Mutating a minibinder against a Rieske domain

The target is a Rieske 2Fe-2S domain-containing protein from the Terrabacteria group.

Target sequence: MSTDAAAPATTGHVVCPVSELPPGTRRVVSVGDTQIGVFNVAGEFYALRNRCPHKGGALCEGPITGTTLPTSNRTYTYGRSGEIVRCAWHGWEFEIATGVAIVDPRIRTKSYPVTVDDDQVVVHL

Starting minibinder: NPDFDRFMLSFRKIESPDDQEKAAERFMFRWLDVNERKGLLTEDRFWGFMDLMDGLWDRIAANR

In silico complex, binder last:
Amino acid sequence: MSTDAAAPATTGHVVCPVSELPPGTRRVVSVGDTQIGVFNVAGEFYALRNRCPHKGGALCEGPITGTTLPTSNRTYTYGRSGEIVRCAWHGWEFEIATGVAIVDPRIRTKSYPVTVDDDQVVVHL
Amino acid sequence: NPDFDRFMLSFRKIESPDDQEKAAERFMFRWLDVNERKGLLTEDRFWGFMDLMDGLWDRIAANR
């Protein structure tokens, strides 16, 4: 039968109205014993556990940034502004959309589905 | 997780939280390297391991 590999076991938790989470911002909320950072990245919503997998820092309270990108001319450009959150403890950068660490893509924090229901941002745990 | 249990035997002998942190970090990367090379780094094993590491980071923080 069916969808046995990937069914998420989730309950929706209202975070805030969409108008209260404008692009480029985040809100850290508690859902039970879990702290979650909910981010608006250019109109798309994402949620990450507020816990850096590298030594347990409060990841989602760090700066929202971009990252340095190499070019073919042995130079670097700055890109992906607003797509990255950087843990303040040791400077590890994470993609907000996926929770994956830039320095080592095997390492990631938990991410959660986010929907917009009746103009409310809803995280599913 | 027998690797985590084995690591904890040596970890419990470490008194300094700074030394505990270094040991835990080295163990985490070694575990990832070994399991990746063996093709054993599935989603279930990764998240199970990360849950154990979360508890370890909490334990180290409590020792500070």

All structures and binding outcomes here are computed, and none has been measured.

1. E21Q changes a glutamate in the binder's second helix that packs against target Lys55 and forms a salt bridge with it. The variant comes out far behind the starting design, our baseline, in the prediction. The binder has no reliable placement on the target. Glutamine keeps the length without the charge, so a side chain this long may need the salt bridge to hold it in place.

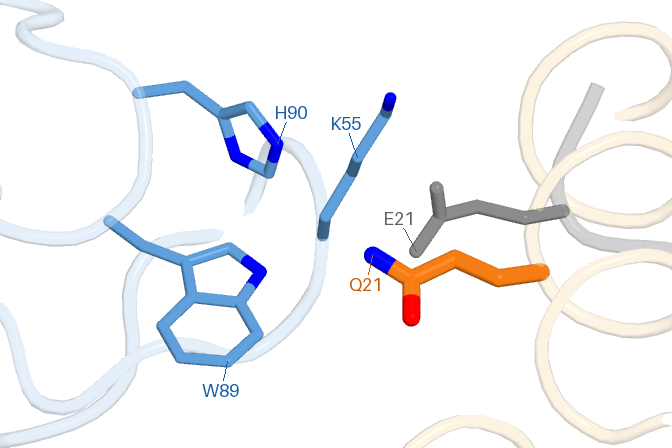
E21Q with target Lys55, Trp89 and His90, showing the old side chain in gray, the new one in orange and target residues in blue. The close-ups each come from a single predicted structure, whose polar contacts are dashed; a bond that most other predictions lack is treated as absent in the text.

2. E36D shortens a residue salt-bridged to target Arg106, while F46D replaces a third-helix ring resting on target Ile107 and Arg108. In the prediction, the pair comes out behind. Asp36 preserves the old contacts, and Asp46 trades its packing for a salt bridge to Arg108. Lost nonpolar contact is a plausible cost, though neither mutation is tested alone.

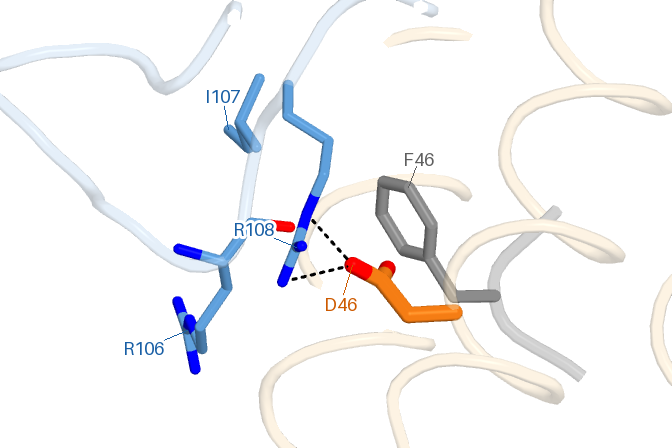
F46D beside target Arg106, Ile107 and Arg108.

3. F29W enlarges a second-helix ring that lies against target Trp92 and Ile107, and D58N neutralizes a third-helix partner of target Arg51. This variant lands far behind in the prediction, without a dependable binding geometry. The bigger ring may not fit, the salt bridge may be missed, or both.

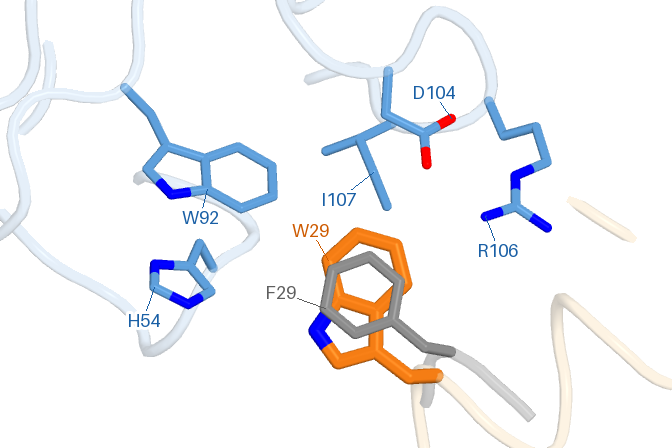
F29W among target His54, Trp92, Asp104, Arg106 and Ile107.

4. M28E puts a charge where the second helix only grazes target Pro53 and His54. Alongside it, E43Y changes a third-helix glutamate paired with target Arg108. The prediction puts the variant far behind and cannot settle on a complex. Tyrosine cannot form that salt bridge, and Glu28 might be poorly hydrated at the interface, but their effects cannot be separated.

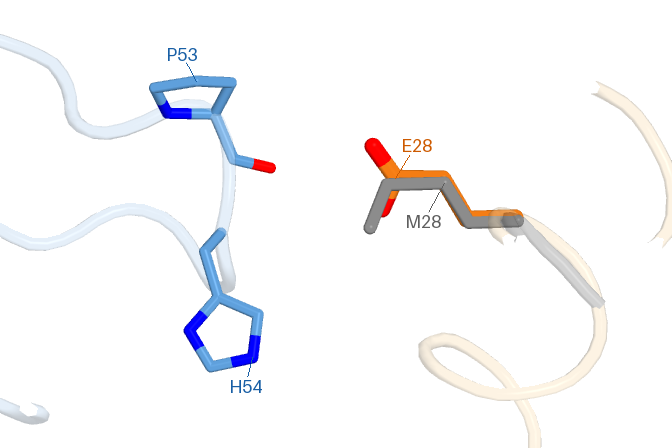
M28E overlaid on the baseline pose, near target Pro53 and His54.

5. F29N and L32E alter neighbors on the second helix that both touch target Ile107, with Phe29 also reaching target Trp92. Together they come out far behind in the prediction. No convincing pose emerges, probably because an amide and a carboxylate are poor covers for a hydrophobic patch.

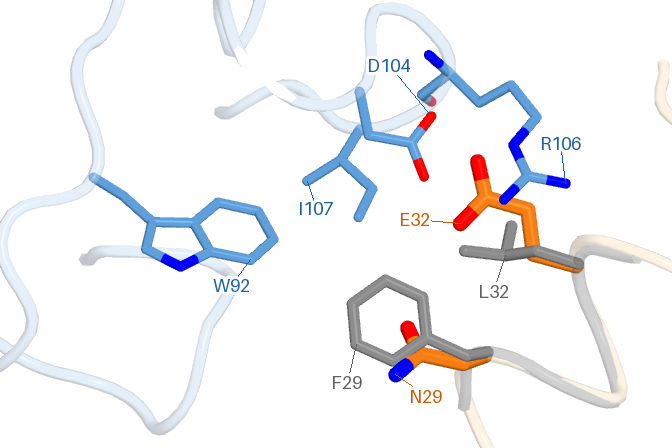
F29N and L32E superimposed on the baseline pose, with target Trp92, Asp104, Arg106 and Ile107.

6. E21L swaps the glutamate that pairs with target Lys55 for a hydrophobic residue. It comes out behind in the prediction, and the binder's position is uncertain. Leucine could lie along the lysine's carbon chain, but it offers nothing to the charged tip, which may explain the loss.

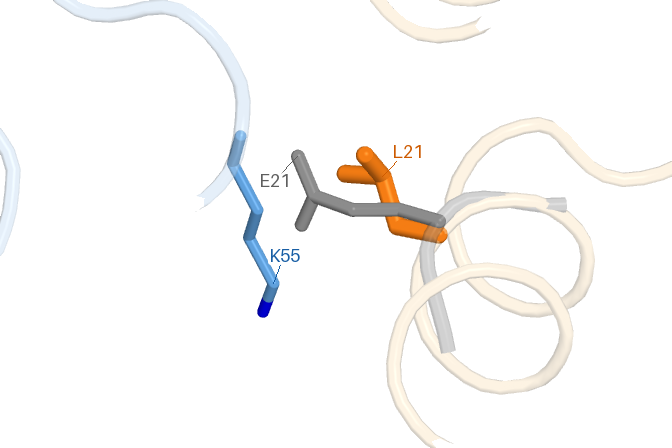
E21L next to target Lys55.

7. P2R changes a first-helix residue with no lasting target contact, and E21S shortens the partner of target Lys55. The variant comes out ahead in the prediction, and both mutations enter the baseline. Ser21 hydrogen-bonds to Lys55, while Arg2 makes no stable contact. A short polar group may meet the lysine with less flexibility to give up than glutamate or glutamine, although an indirect contribution from Arg2 remains possible.

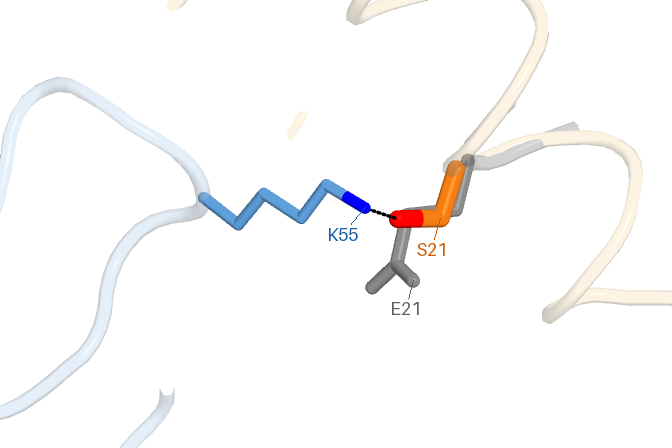
E21S and target Lys55.

8. R12D reverses the charge of a first-helix residue that does not engage the target. The prediction has it about level with the baseline, which stays as it is. Asp12 makes no steady contact either, so the charge here seems to matter little.

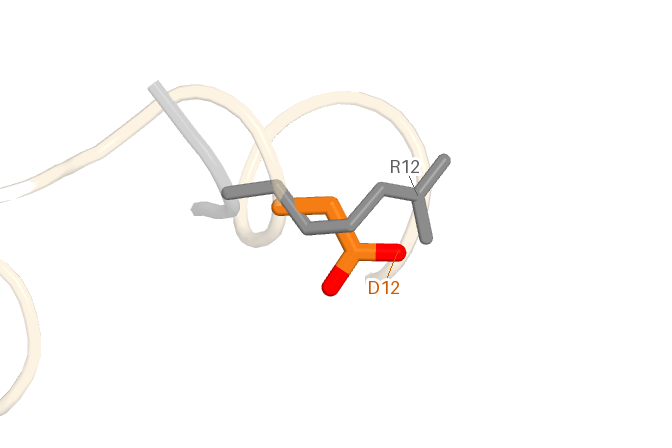
R12D, with no target residue near enough to draw.

9. L32T shrinks a leucine that packs on target Ile107 and, in this baseline, makes a backbone hydrogen bond with target Arg106. F46D replaces the ring against target Ile107 and Arg108. The combination falls far behind in the prediction and yields no trustworthy pose. Stripping nonpolar cover from Ile107 on both helices is a likely reason.

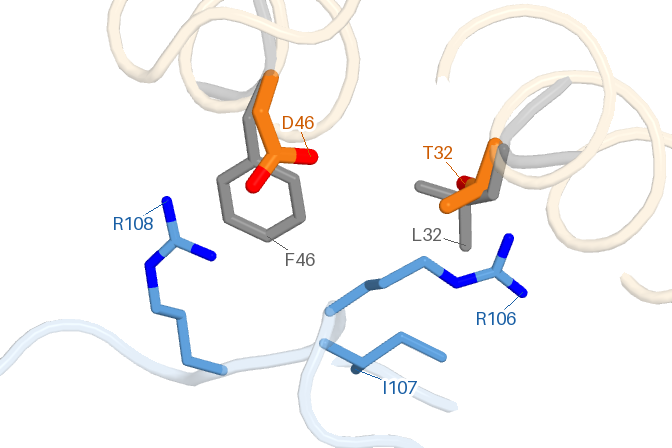
F46D and L32T placed on the baseline pose, beside target Arg106, Ile107 and Arg108.

10. E43D takes one methylene out of the side chain that forms a salt bridge with target Arg108. In the prediction it comes out ahead, and it joins the baseline. Asp43 makes the same salt bridge, so the contacts do not explain the gain. Perhaps the shorter side chain holds its charge in place more easily.

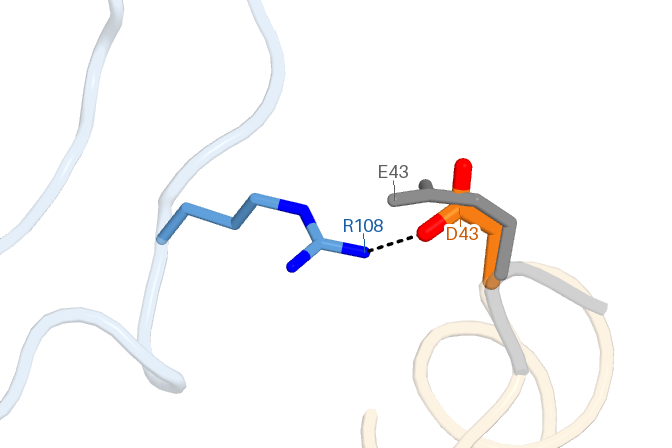
E43D facing target Arg108.

11. F29S removes the ring against target Trp92 and Ile107, and D43L makes the partner of target Arg108 nonpolar. The prediction leaves this variant far behind. Ser29 loses touch with the target, and Leu43 merely rests against Arg108. Binder Met28 and Leu32 pick up packing on target Ile107 and Arg106, respectively, but hydrogen bonds from binder Leu32 and Trp57 disappear. The new packing apparently cannot replace the ring and salt bridge together.

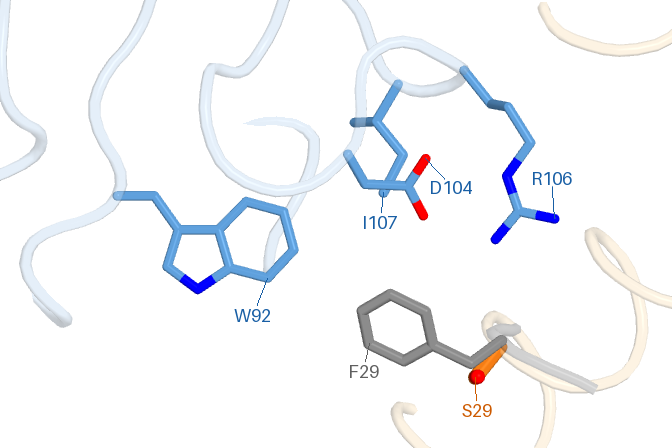
F29S with target Trp92, Asp104, Arg106 and Ile107.

12. E25I replaces a second-helix glutamate that lies against target His54 and Lys55, hydrogen-bonding to the first and forming a salt bridge with the second. D54A trims a third-helix aspartate paired with target Arg49 and Arg51. The result is far behind in the prediction, with no well-defined complex. Neither new side chain can make polar contacts, and alanine offers little packing in exchange, so either could contribute.

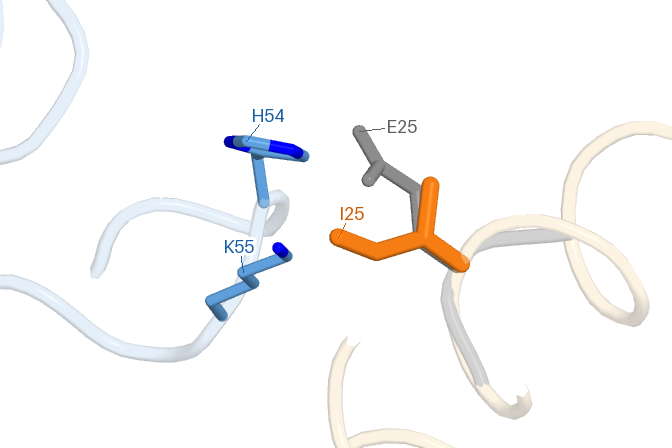
E25I overlaid on the baseline pose, by target His54 and Lys55.

13. L32E adds charge to the position covering target Ile107, while E36S removes an acid that packs and pairs with target Arg106. Here the variant comes out far behind in the prediction, and its docking is unresolved. Moving the negative charge one turn along the helix probably sacrifices both hydrophobic cover and a well-placed salt bridge.

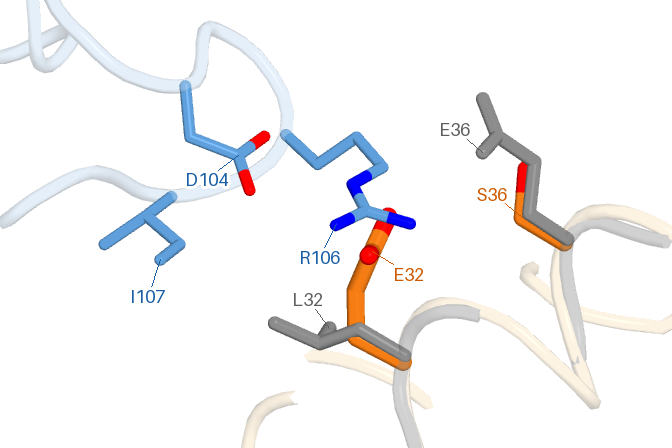
L32E and E36S superimposed on the baseline pose, with target Asp104, Arg106 and Ile107.

14. L41K changes the loop leucine between the second and third helices, which leans on target Arg106. On its own, it puts the design far behind in the prediction. Lys41 makes no lasting contact. The binder also loses Leu32's backbone hydrogen bond, Asp43's salt bridge and Tyr-free Phe46's packing on target Ile107, though its Asp51 gains a salt bridge to target Arg49. Repulsion between lysine and Arg106, or simply the loss of leucine's fit, may shift this whole edge.

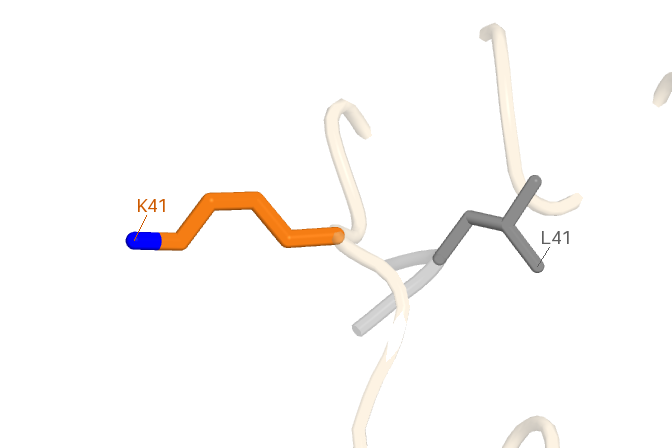
L41K with the old binder laid onto the new pose and no target residue close enough to draw.

15. S21D puts an acid in place of the serine hydrogen-bonded to target Lys55. The two designs come out roughly even in the prediction, so serine stays. Asp21 packs on Lys55 and forms a salt bridge with it. Elsewhere, binder Asp54 gains packing on target Arg51, and binder Trp57 loses its hydrogen bond to target Pro53. A short polar residue seems to suffice at position 21, charged or not.

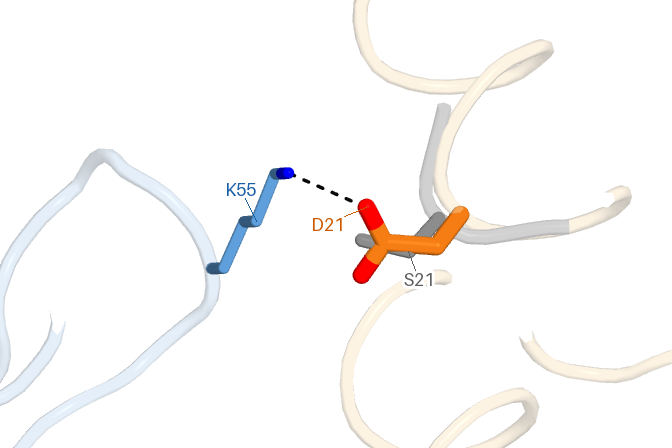
S21D beside target Lys55.

16. R12D returns at its noncontacting first-helix site, now with F46Y, which adds a hydroxyl to the ring on target Ile107 and Arg108. This pair comes out ahead in the prediction, and both mutations are carried forward. Tyr46 retains the packing and adds a hydrogen bond to the backbone of Arg108. Asp12 still has no steady contact and made little difference alone, so the tyrosine is the likely source of the gain.

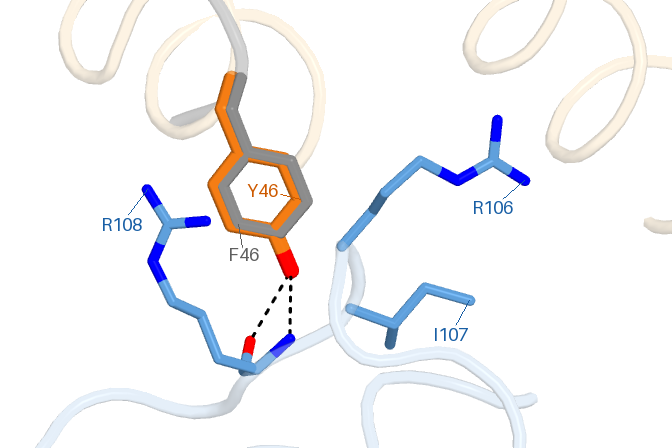
F46Y with target Arg106, Ile107 and Arg108.

17. M28F puts a ring where methionine brushes target Pro53 and His54, and L41I reshapes the loop residue against target Arg106. The variant ends up behind in the prediction. Phe28 reaches target Ile107, but Ile41 loses its contact, binder Tyr46 comes off Ile107, and binder Leu32 and Trp57 lose hydrogen bonds. The ring may crowd its neighbors, or isoleucine's branching may suit the loop poorly.

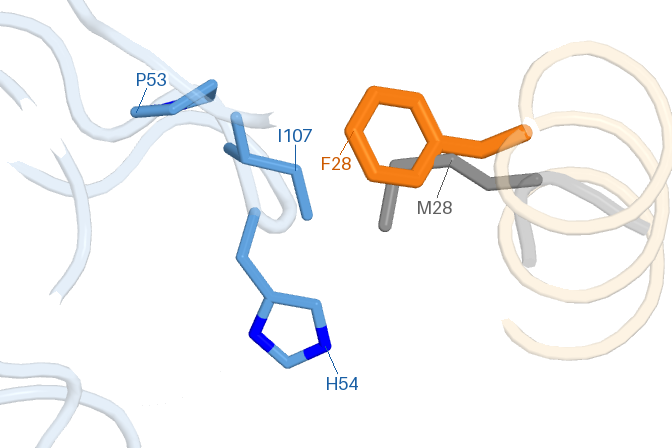
M28F near target Pro53, His54 and Ile107.

18. D54W puts a large aromatic residue where aspartate forms salt bridges with target Arg49 and Arg51. It comes out about level in the prediction and is not adopted. Trp54 packs on target Arg49, Arg51, Pro53 and Lys110 and hydrogen-bonds to the backbone of target Cys52. That broad contact appears to make up for the lost charge pairing.

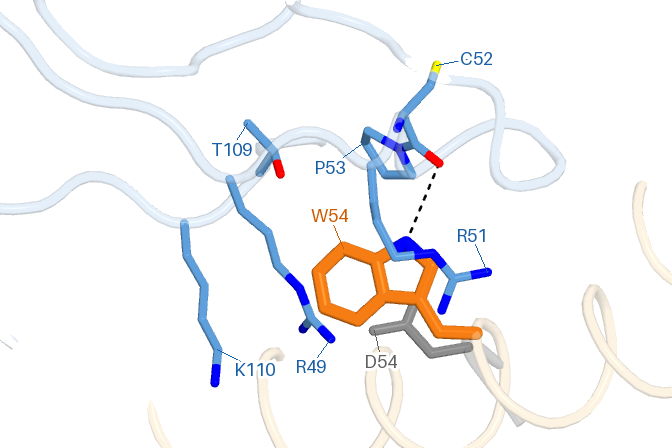
D54W among target Arg49, Arg51, Cys52, Pro53, Thr109 and Lys110.

19. E25H replaces the acid that engages target His54 and Lys55, and E36A truncates the one paired with target Arg106. In the prediction, the variant comes out far behind. His25 keeps the packing and the His54 hydrogen bond but not the salt bridge, and Ala36 loses contact. Binder Ser21 lets go of Lys55, and binder Leu32 and Leu41 lose their contacts with Arg106. New packing by binder Met28 and Trp57, on target Pro53 and Gly56, seems too little to offset the missing charges.

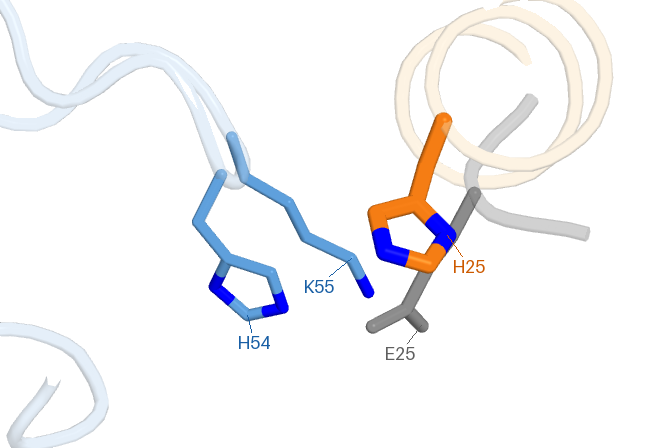
E25H beside target His54 and Lys55.

The best design overall is variant 16, carrying P2R, R12D, E21S, E43D and F46Y. It comes out far ahead of the starting design in the prediction, with a confidently modelled interface.

Final minibinder: NRDFDRFMLSFDKIESPDDQSKAAERFMFRWLDVNERKGLLTDDRYWGFMDLMDGLWDRIAANR

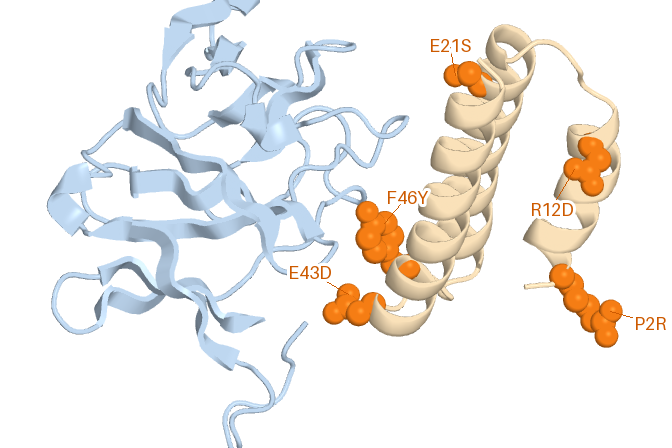
The final complex, with the target in pale blue, the binder in pale orange and the side chains that differ from the start as orange spheres.

For this target, the predictions favor a hydrophobic core flanked by acidic residues. Binder Phe29, Leu32 and Tyr46 cover target Ile107, with Phe29 also meeting target Trp92 and Tyr46 adding a backbone hydrogen bond to target Arg108. Binder Leu41 rests on target Arg106, Trp47 lies along target Arg108 to Lys110, and Met50 and Trp57 meet target Pro53.

Around that core, the favored binder has Glu25 for target His54 and Lys55, Asp33 and Glu36 for Arg106, Asp43 for Arg108, and Asp54 and Asp58 for the Arg49 and Arg51 patch. Aspartate is preferred to glutamate at binder position 43. Position 21 does best with a short polar side chain, serine or aspartate, and position 54 accepts tryptophan as well as aspartate.

The predictions argue against glutamine or leucine at binder position 21 and lysine at 41. They also disfavor small or acidic replacements in the hydrophobic core, extra bulk at 28 or 29, and removing the acids at 25, 36, 43 or 58, although that evidence comes from paired mutations and is less certain for any single position.